The site on this Enterococcus flavodoxin-like domain-containing protein posed a mixed chemical problem: a binder had to satisfy the exposed backbone of a strand edge and a loop while covering hydrophobic patches bordered by charges.

Target sequence: MTSIIIFFSRAGENYIDGKKKMISVGNTERLARIISEQTQLAAYSIRPIVPYPVNYEEAVEQARLEKLQAQRVDYQKDPIDLEKIKTVFLGFPNWWGTYPRIIQTFLADHEWKDKVIYPFCTHEGSAFGSSLEELSLVCSGAEIKTGLAIRGSKSERADTAIKNWLLSYSKQQS

Starting minibinder, 65 residues: GKLWKVVTADEEDGPAFMIIQLYMIAHKAGDKKLAIENLEILLKNPYISDREKYYFKELYKEELQ

Modelled complex:
């Protein structure tokens, strides 16, 4: 069986422990890298055609409008042959109580029947919000495994939490 | 409605996610009173950031009216 890590993350201005900081690697990408290191899986970043603003307030407002308008957010096509992939580790930040619209766009563009999804997210207190319910609706026929929610401020210290979360996945691979 | 299982890493984040799910279940069932009660519990949770509380207030402001 083939597995892959697929995620969306935004670098630039982010709030970390209540303070605005410029980060070169987004919090969700830090989780994806740790998962990749522990699993040896390739990790693929979903990249918007039009990059999000570096400025935090501008990015938050754009995300709000995308959600309100149910906007399709186009992304750069990657050479991933998802048809050959059984298991996907799917990563995203919690934006406005759910996953970003670019994730919705990516999910709607693919078939998920009989696939297995391990969701992971970064958040500031509400974990996945409504995103798992939304994921189940757009990914009809997929098995959604127990997800991992990590506060963005703790993304660089997530090694043990990820290792514990991966125990059931690792046993299935051995 | 389904209740989703998650590992939150921080123990205080589990109750917030449970209340969010109970809100969504009540809302989908058309139980407006229970949905509002759950949303009020969510907004009183001290571990949800003020920024995320603002997002929930904006998303559901008509129900809170």
């Amino acid at each position: 069986m083939t597995s892959i890590i697929i995620f969306f993350s935004r670098a630039g201005e982010n709030y970390i422990d209540g303070k605005k900081k410029m980060i070169s690697v987004g919090n969700t990408e830090r989780l994806a890298r740790i998962i990749s290191e522990q699993t040896q899986l390739a990790a693929y970043s979903i990249r918007p055609i039009v990059p999000y603003p570096v400025n935090y307030e501008e990015a938050v407002e754009q995300a709000r409008l995308e959600k309100l308008q149910a906007q399709r957010v186009d992304y750069q096509k990657d050479p991933i042959d998802l048809e050959k992939i059984k298991t996907v580790f799917l990563g995203f930040p919690n934006w406005w109580g759910t996953y970003p619209r670019i994730i919705q766009t990516f999910l709607a563009d693919h078939e998920w029947k009989d696939k297995v999804i391990y969701p992971f997210c970064t958040h500031e207190g509400s974990a996945f919000g409504s995103s798992l319910e939304e994921l189940s609706l757009v990914c009809s026929g997929a098995e959604i495994k127990t997800g991992l929610a990590i506060r963005g401020s703790k993304s660089e210290r997530a090694d043990t939490a990820i290792k514990n979360w991966l125990l059931s996945y690792s046993k299935q691979q051995s | 409605g389904k209740l989703w299982k998650v590992v939150t890493a921080d123990e205080e984040d589990g109750p917030a996610f449970m209340i969010i799910q109970l809100y969504m279940i009540a809302h989908k069932a058309g139980d407006k009173k229970l949905a509002i009660e759950n949303l009020e519990i969510l907004l009183k949770n001290p571990y949800i950031s003020d920024r995320e509380k603002y997002y929930f207030k904006e998303l559901y402001k008509e129900e809170l009216q």

All structures and binding changes described here were computed, not measured. Each round applied swaps to the baseline, the best binder so far, which changed only when a variant surpassed it.

Round 1 brought D13K+I20H+Y55N+E58D. Binder D13 had engaged target H123 and R151, I20 lay on S126 and G129, Y55 on V60 and W96, and E58 grazed W96. The predicted outcome was a large loss of affinity, with no reliable pose. Placing lysine beside target R151 may have contributed.

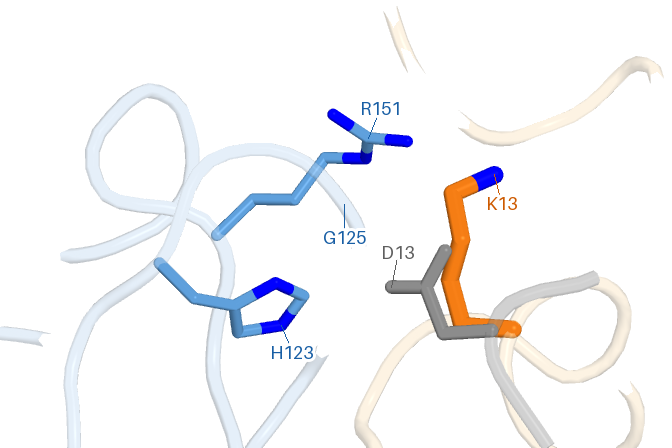
D13K near target H123, G125 and R151, with the old side chain gray, the new one orange and target residues blue. In every panel, a dashed line is a polar contact in that particular model; the description keeps to bonds found in a majority of the models.

Round 2 made L59H, where the leucine had rested against target K67 and W96. Next to the baseline, the variant was predicted to bind about equally well, and it was not kept. Histidine held no steady contact, suggesting that this packing mattered little.

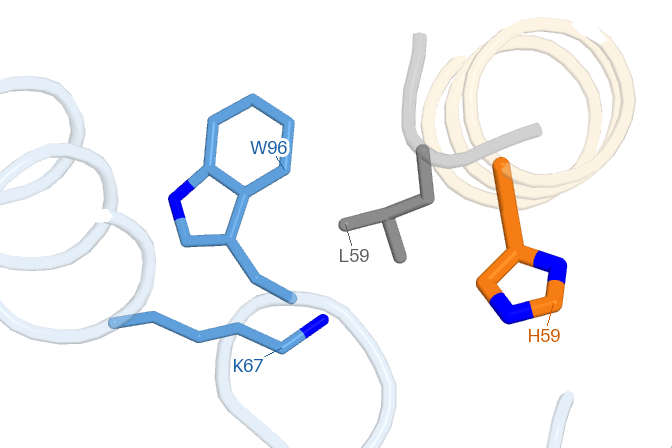
L59H beside target K67 and W96.

In round 3 the binder was changed by V6Q+D10E+F17H+F56Q. V6 and F17 had shared target F128, F17 also met A127, D10 paired with K154, and F56 touched S126. What followed for modelled binding was severe impairment. No dependable pose emerged, perhaps partly because polar groups replaced the hydrophobic cover on target F128.

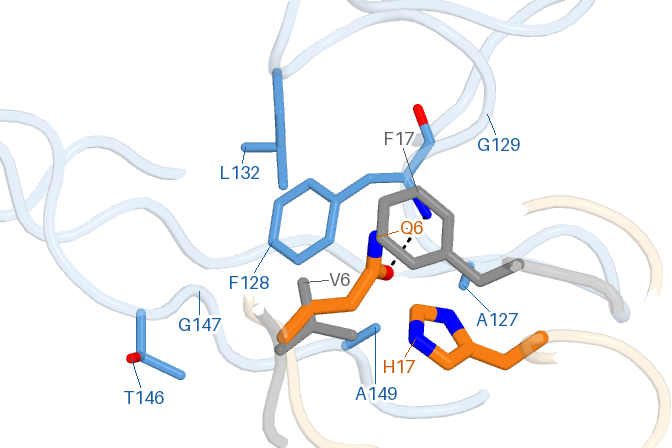
V6Q+F17H around target A127, F128 and G129.

Round 4 concerned W4A+F17K+E52L+E58K. W4 had covered target L132, E133, S136 and I144, F17 met A127 and F128, E52 hydrogen-bonded to the E124–S126 backbone, and E58 grazed W96. Relative to the baseline, computed affinity was greatly lowered. The binder could not be confidently placed, and lost aromatic packing and lost hydrogen bonds were both plausible causes.

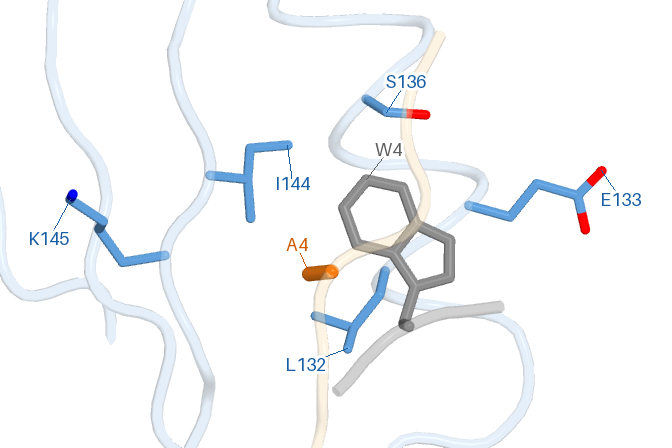
W4A against target L132, E133, S136 and I144.

Round 5 tried T8Y, at a loop threonine that had only brushed target A149. The predicted result was a loss of affinity. Tyrosine packed against A149, but contacts shifted elsewhere, and binder W4 lost its hydrogen bond to target E133. Accommodating the ring may have cost more than it returned.

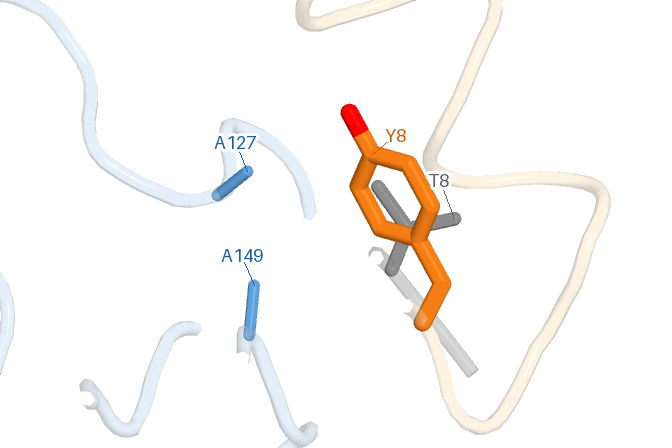
T8Y near target A127 and A149.

Round 6 combined W4L+V6Q, altering the residues on the target's L132 patch and F128, respectively. Against the baseline, this variant was expected to bind far worse. It had no reliable pose, which suggested that at least one of these hydrophobic contacts helped seat the binder's N-terminal loop.

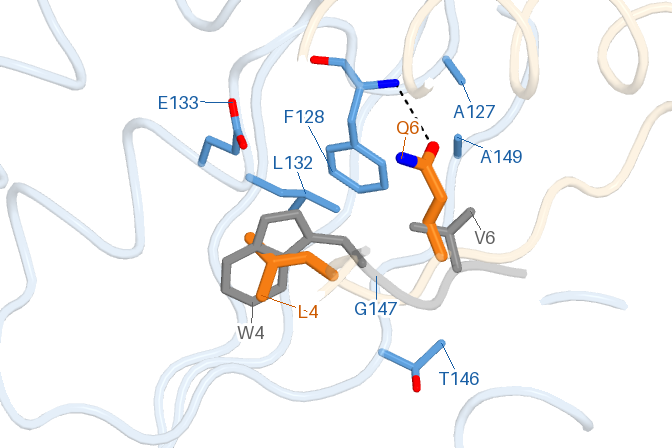
W4L+V6Q near target F128, L132 and E133.

Round 7 altered the binder by V7I+D13N+F17L+I20L. V7 had lain along target G147–A149, D13 paired with R151, and F17 and I20 covered S126–G129. Modelled binding was heavily impaired, and the pose was uncertain. Though individually mild, the swaps together removed a charge and an aromatic ring, either of which might have mattered.

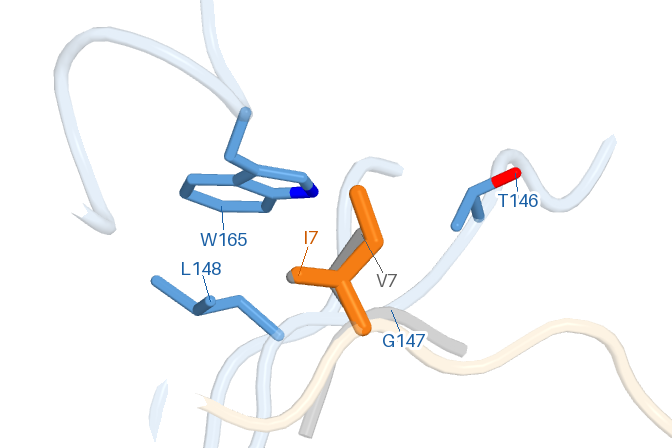
V7I beside target T146, G147, L148 and W165.

Round 8 took up W4L+M24D+I48N+E52N. W4 had covered the target's L132 patch, M24 touched S130, I48 grazed E124 and G125, and E52 bonded to that loop's backbone. Predicted affinity fell far below the baseline's. With no trustworthy pose and several regions disturbed, no single cause could be identified.

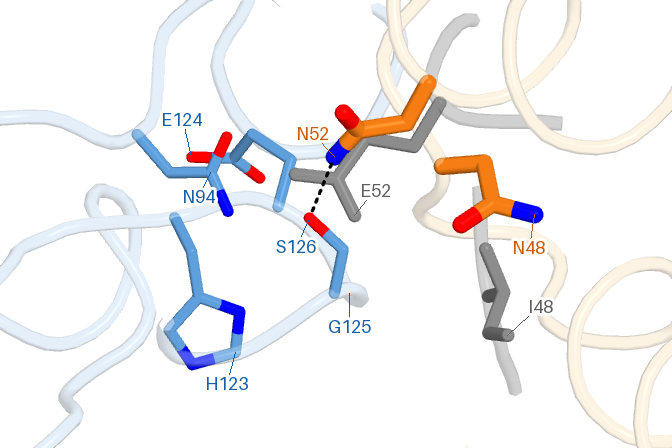
I48N+E52N by target E124, G125 and S126.

Round 9 introduced D10W, where the aspartate had formed a salt bridge with target K154. The computed outcome was a large loss of affinity, without a reliable pose. A bulky neutral ring could not replace the charge pair and may also have crowded the loop.

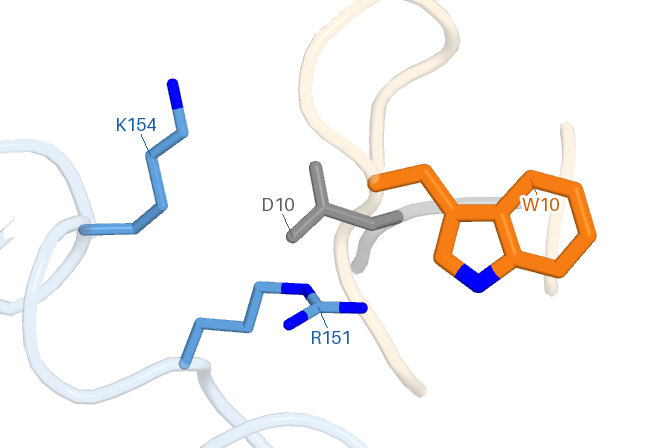
D10W near target R151 and K154.

Round 10 brought V7I+A9K+G14Q+Y54E. V7 had touched target L148 and bonded to the G147 and A149 backbone, A9 grazed A149, I150 and A161, G14 had no steady partner, and Y54 brushed W96. Next to the baseline, the variant was predicted to bind better, and all four swaps were carried forward. Binder I7 kept the backbone bonds and added target T146 and W165, while K9 reached K154 and R157. Binder Q14 and E54 made no steady contact. Isoleucine's extra carbon plausibly improved packing, though this round did not isolate it.

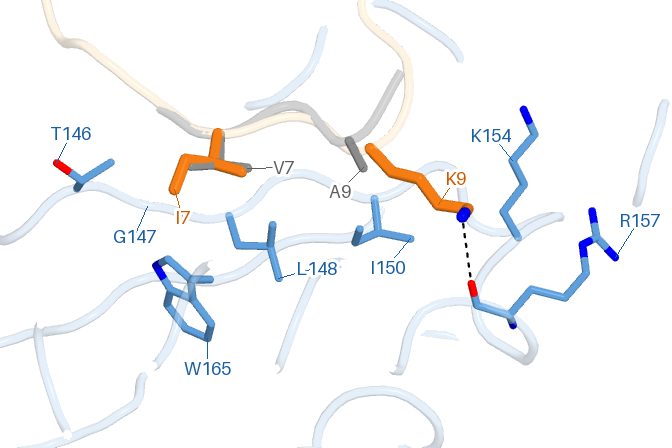
V7I+A9K along target T146, L148, K154, R157 and W165.

In round 11 the binder received I7V+I41K. I7 had packed against target T146, L148 and W165, whereas I41, in the binder's second helix, had no steady target contact. Severe impairment of predicted binding followed. The pose was unresolved, so either reduced packing or a disturbed binder helix could have been responsible.

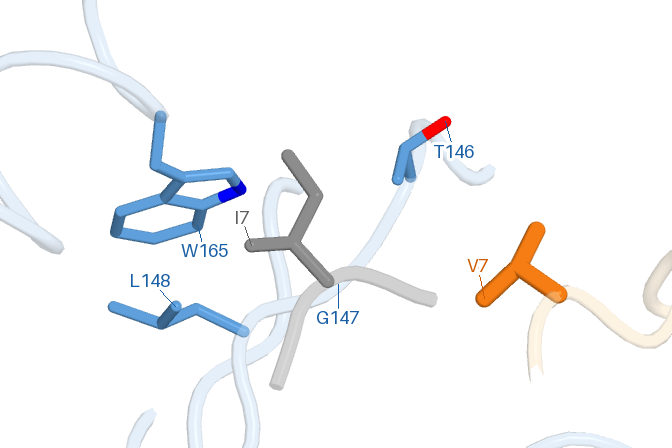
I7V laid onto the earlier pose, with target T146, L148 and W165.

Round 12 concerned W4K+R51V. W4 had covered the target's L132 patch and bonded to E133, and R51 had hydrogen-bonded to target Y15. Relative to the baseline, modelled affinity was sharply lowered, leaving no dependable pose. Lysine probably replaced the broad indole face poorly, but losing arginine may also have counted.

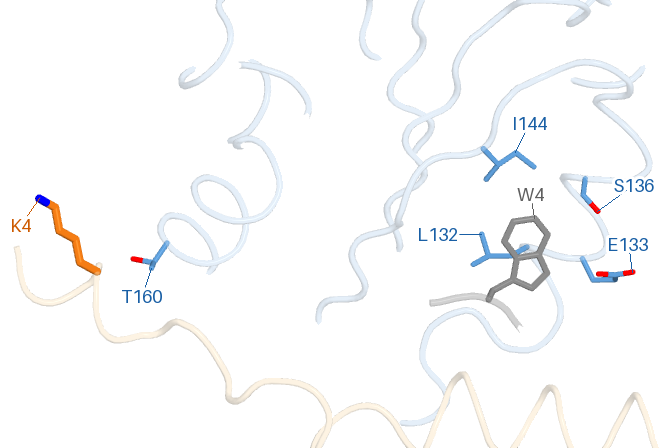
W4K laid onto the earlier pose, with target L132, E133, S136 and I144.

Round 13 made S49N, where the serine had packed and hydrogen-bonded against target E124. The predicted outcome was a gain of affinity, and this became the baseline. Asparagine kept the packing and the backbone-to-backbone bond but dropped serine's other bond, while binder R51 gained one to target Y56. A small adjustment of the adjoining binder helix was possible, but the local contacts did not explain the gain.

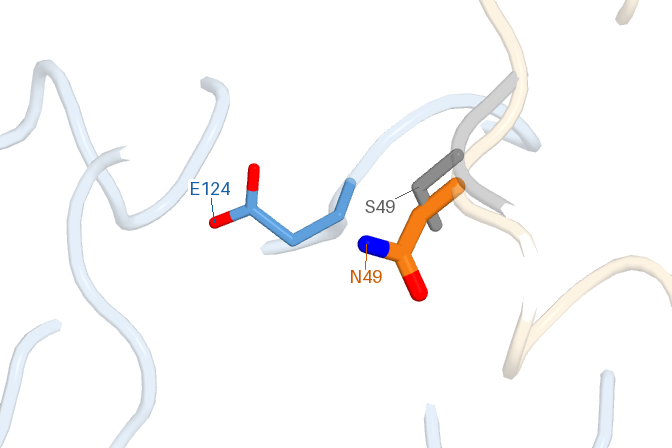
S49N beside target E124.

Round 14 tried Y55L. The tyrosine had lain on target W96 and G97 and hydrogen-bonded to K67. Compared with the baseline, the variant was expected to bind far worse, and it could not be reliably placed. Hydrophobicity alone seemed insufficient, since leucine lacked both the flat ring and the hydroxyl.

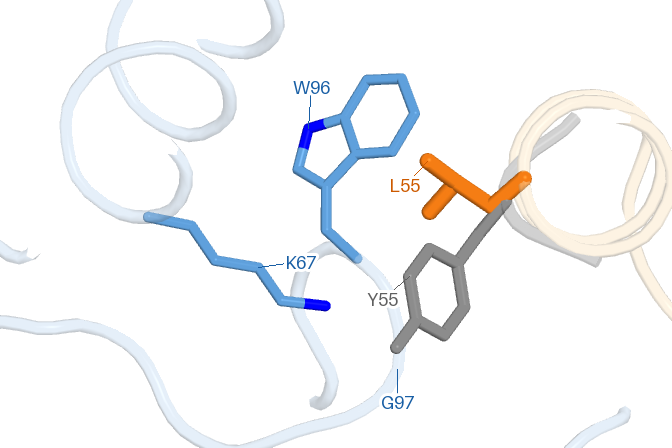
Y55L laid onto the earlier pose, with target K67, W96 and G97.

In round 15 the binder was changed by I7V alone, at the contact with target T146, L148 and W165. What followed for computed binding was a large impairment, with no credible pose. This supported a role for isoleucine's fuller packing in round 10, although valine had permitted a pose in the starting design.

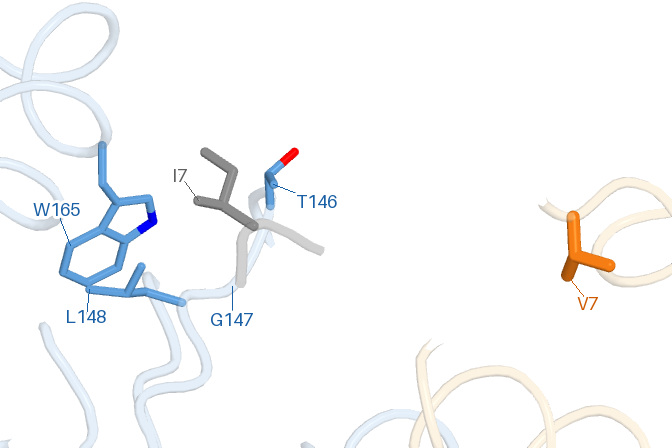
I7V laid onto the earlier pose, with target T146, G147, L148 and W165.

Round 16 took up F17Q+I48H. F17 had covered target A127 and F128, and I48 sat on G125. Predicted affinity dropped far below the baseline's, and the pose was uncertain. Both swaps put polar groups where nonpolar ones had fitted against the target loop, a likely shared drawback.

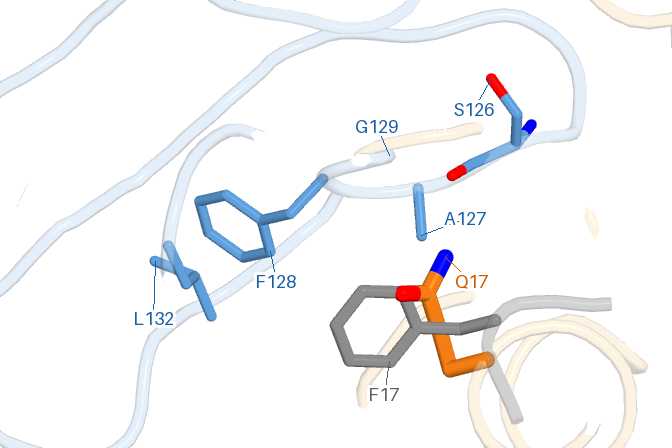
F17Q laid onto the earlier pose, with target A127, F128 and G129.

Round 17 combined E52D+E54Y. E52 had bonded to the backbone of target E124 and S126, and E54 grazed W96. The modelled result was a large loss of affinity. Binder Y54 packed against target W96, while D52 kept a bond to S126 but traded those backbone bonds for one to G97. Binder Y47 also lost its bond to target R151. The shorter carboxylate may have pulled the interface out of alignment, though the swaps were not separated.

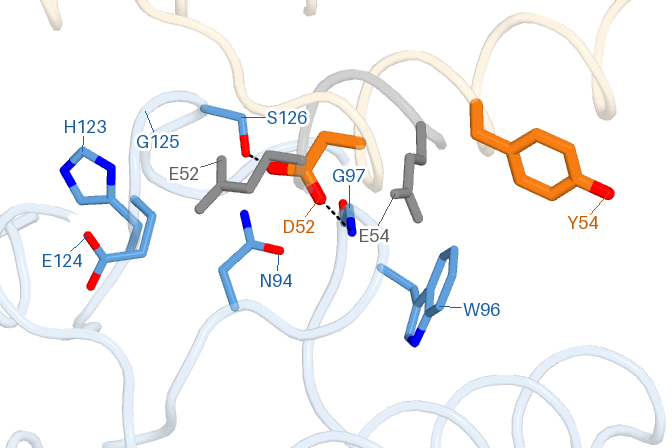
E52D+E54Y among target W96, G97, E124 and S126.

Round 18 brought K9A+I41K. K9 had contacted target I150, K154 and R157 and paired with the A149 backbone, while I41 had no steady target partner. Next to the baseline, the variant was predicted to bind better, and both swaps were kept. Binder A9 retained only the A149 and I150 contacts, K41 made no steady contact, and binder D13 and F56 each lost an interaction. The contacts therefore did not account for the gain.

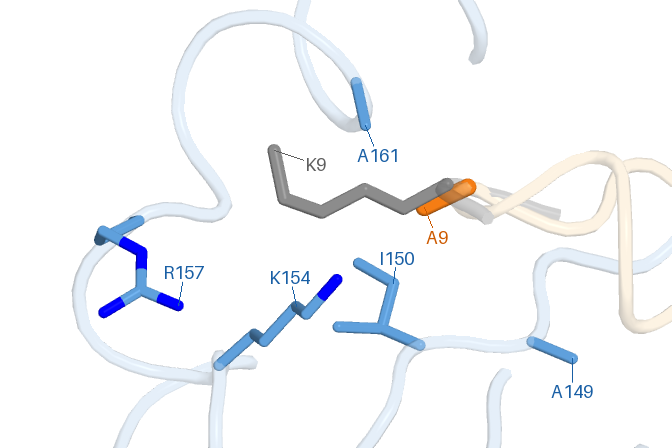
K9A near target A149, I150, K154 and R157.

That variant was the best overall. It carried V7I+G14Q+I41K+S49N+Y54E, had a confidently modelled interface, and was predicted to bind far better than the start.

Final sequence: GKLWKVITADEEDQPAFMIIQLYMIAHKAGDKKLAIENLEKLLKNPYINDREKEYFKELYKEELQ

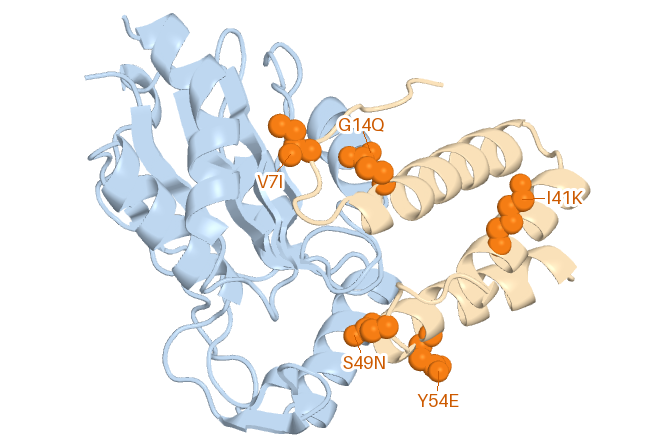
The final complex, with the target pale blue, the binder pale orange and side chains that differ from the start as orange spheres.

The predictions favored a binder loop paired with the target's G147–A149 backbone, with isoleucine rather than valine at position 7 reaching target W165. Single swaps also supported binder D10 opposite target K154, N49 against E124, and Y55 on W96 and K67. Combined swaps gave weaker support for keeping hydrophobic binder W4, V6 and F17 around target F128 and L132, acidic D13 by R151, and the full reach of E52 toward the E124–S126 backbone. Binder position 59 tolerated histidine, and alanine sufficed at 9. The predictions disfavored bulky aromatics at binder positions 8 and 10, leucine at 55, and combinations that made the hydrophobic contacts polar.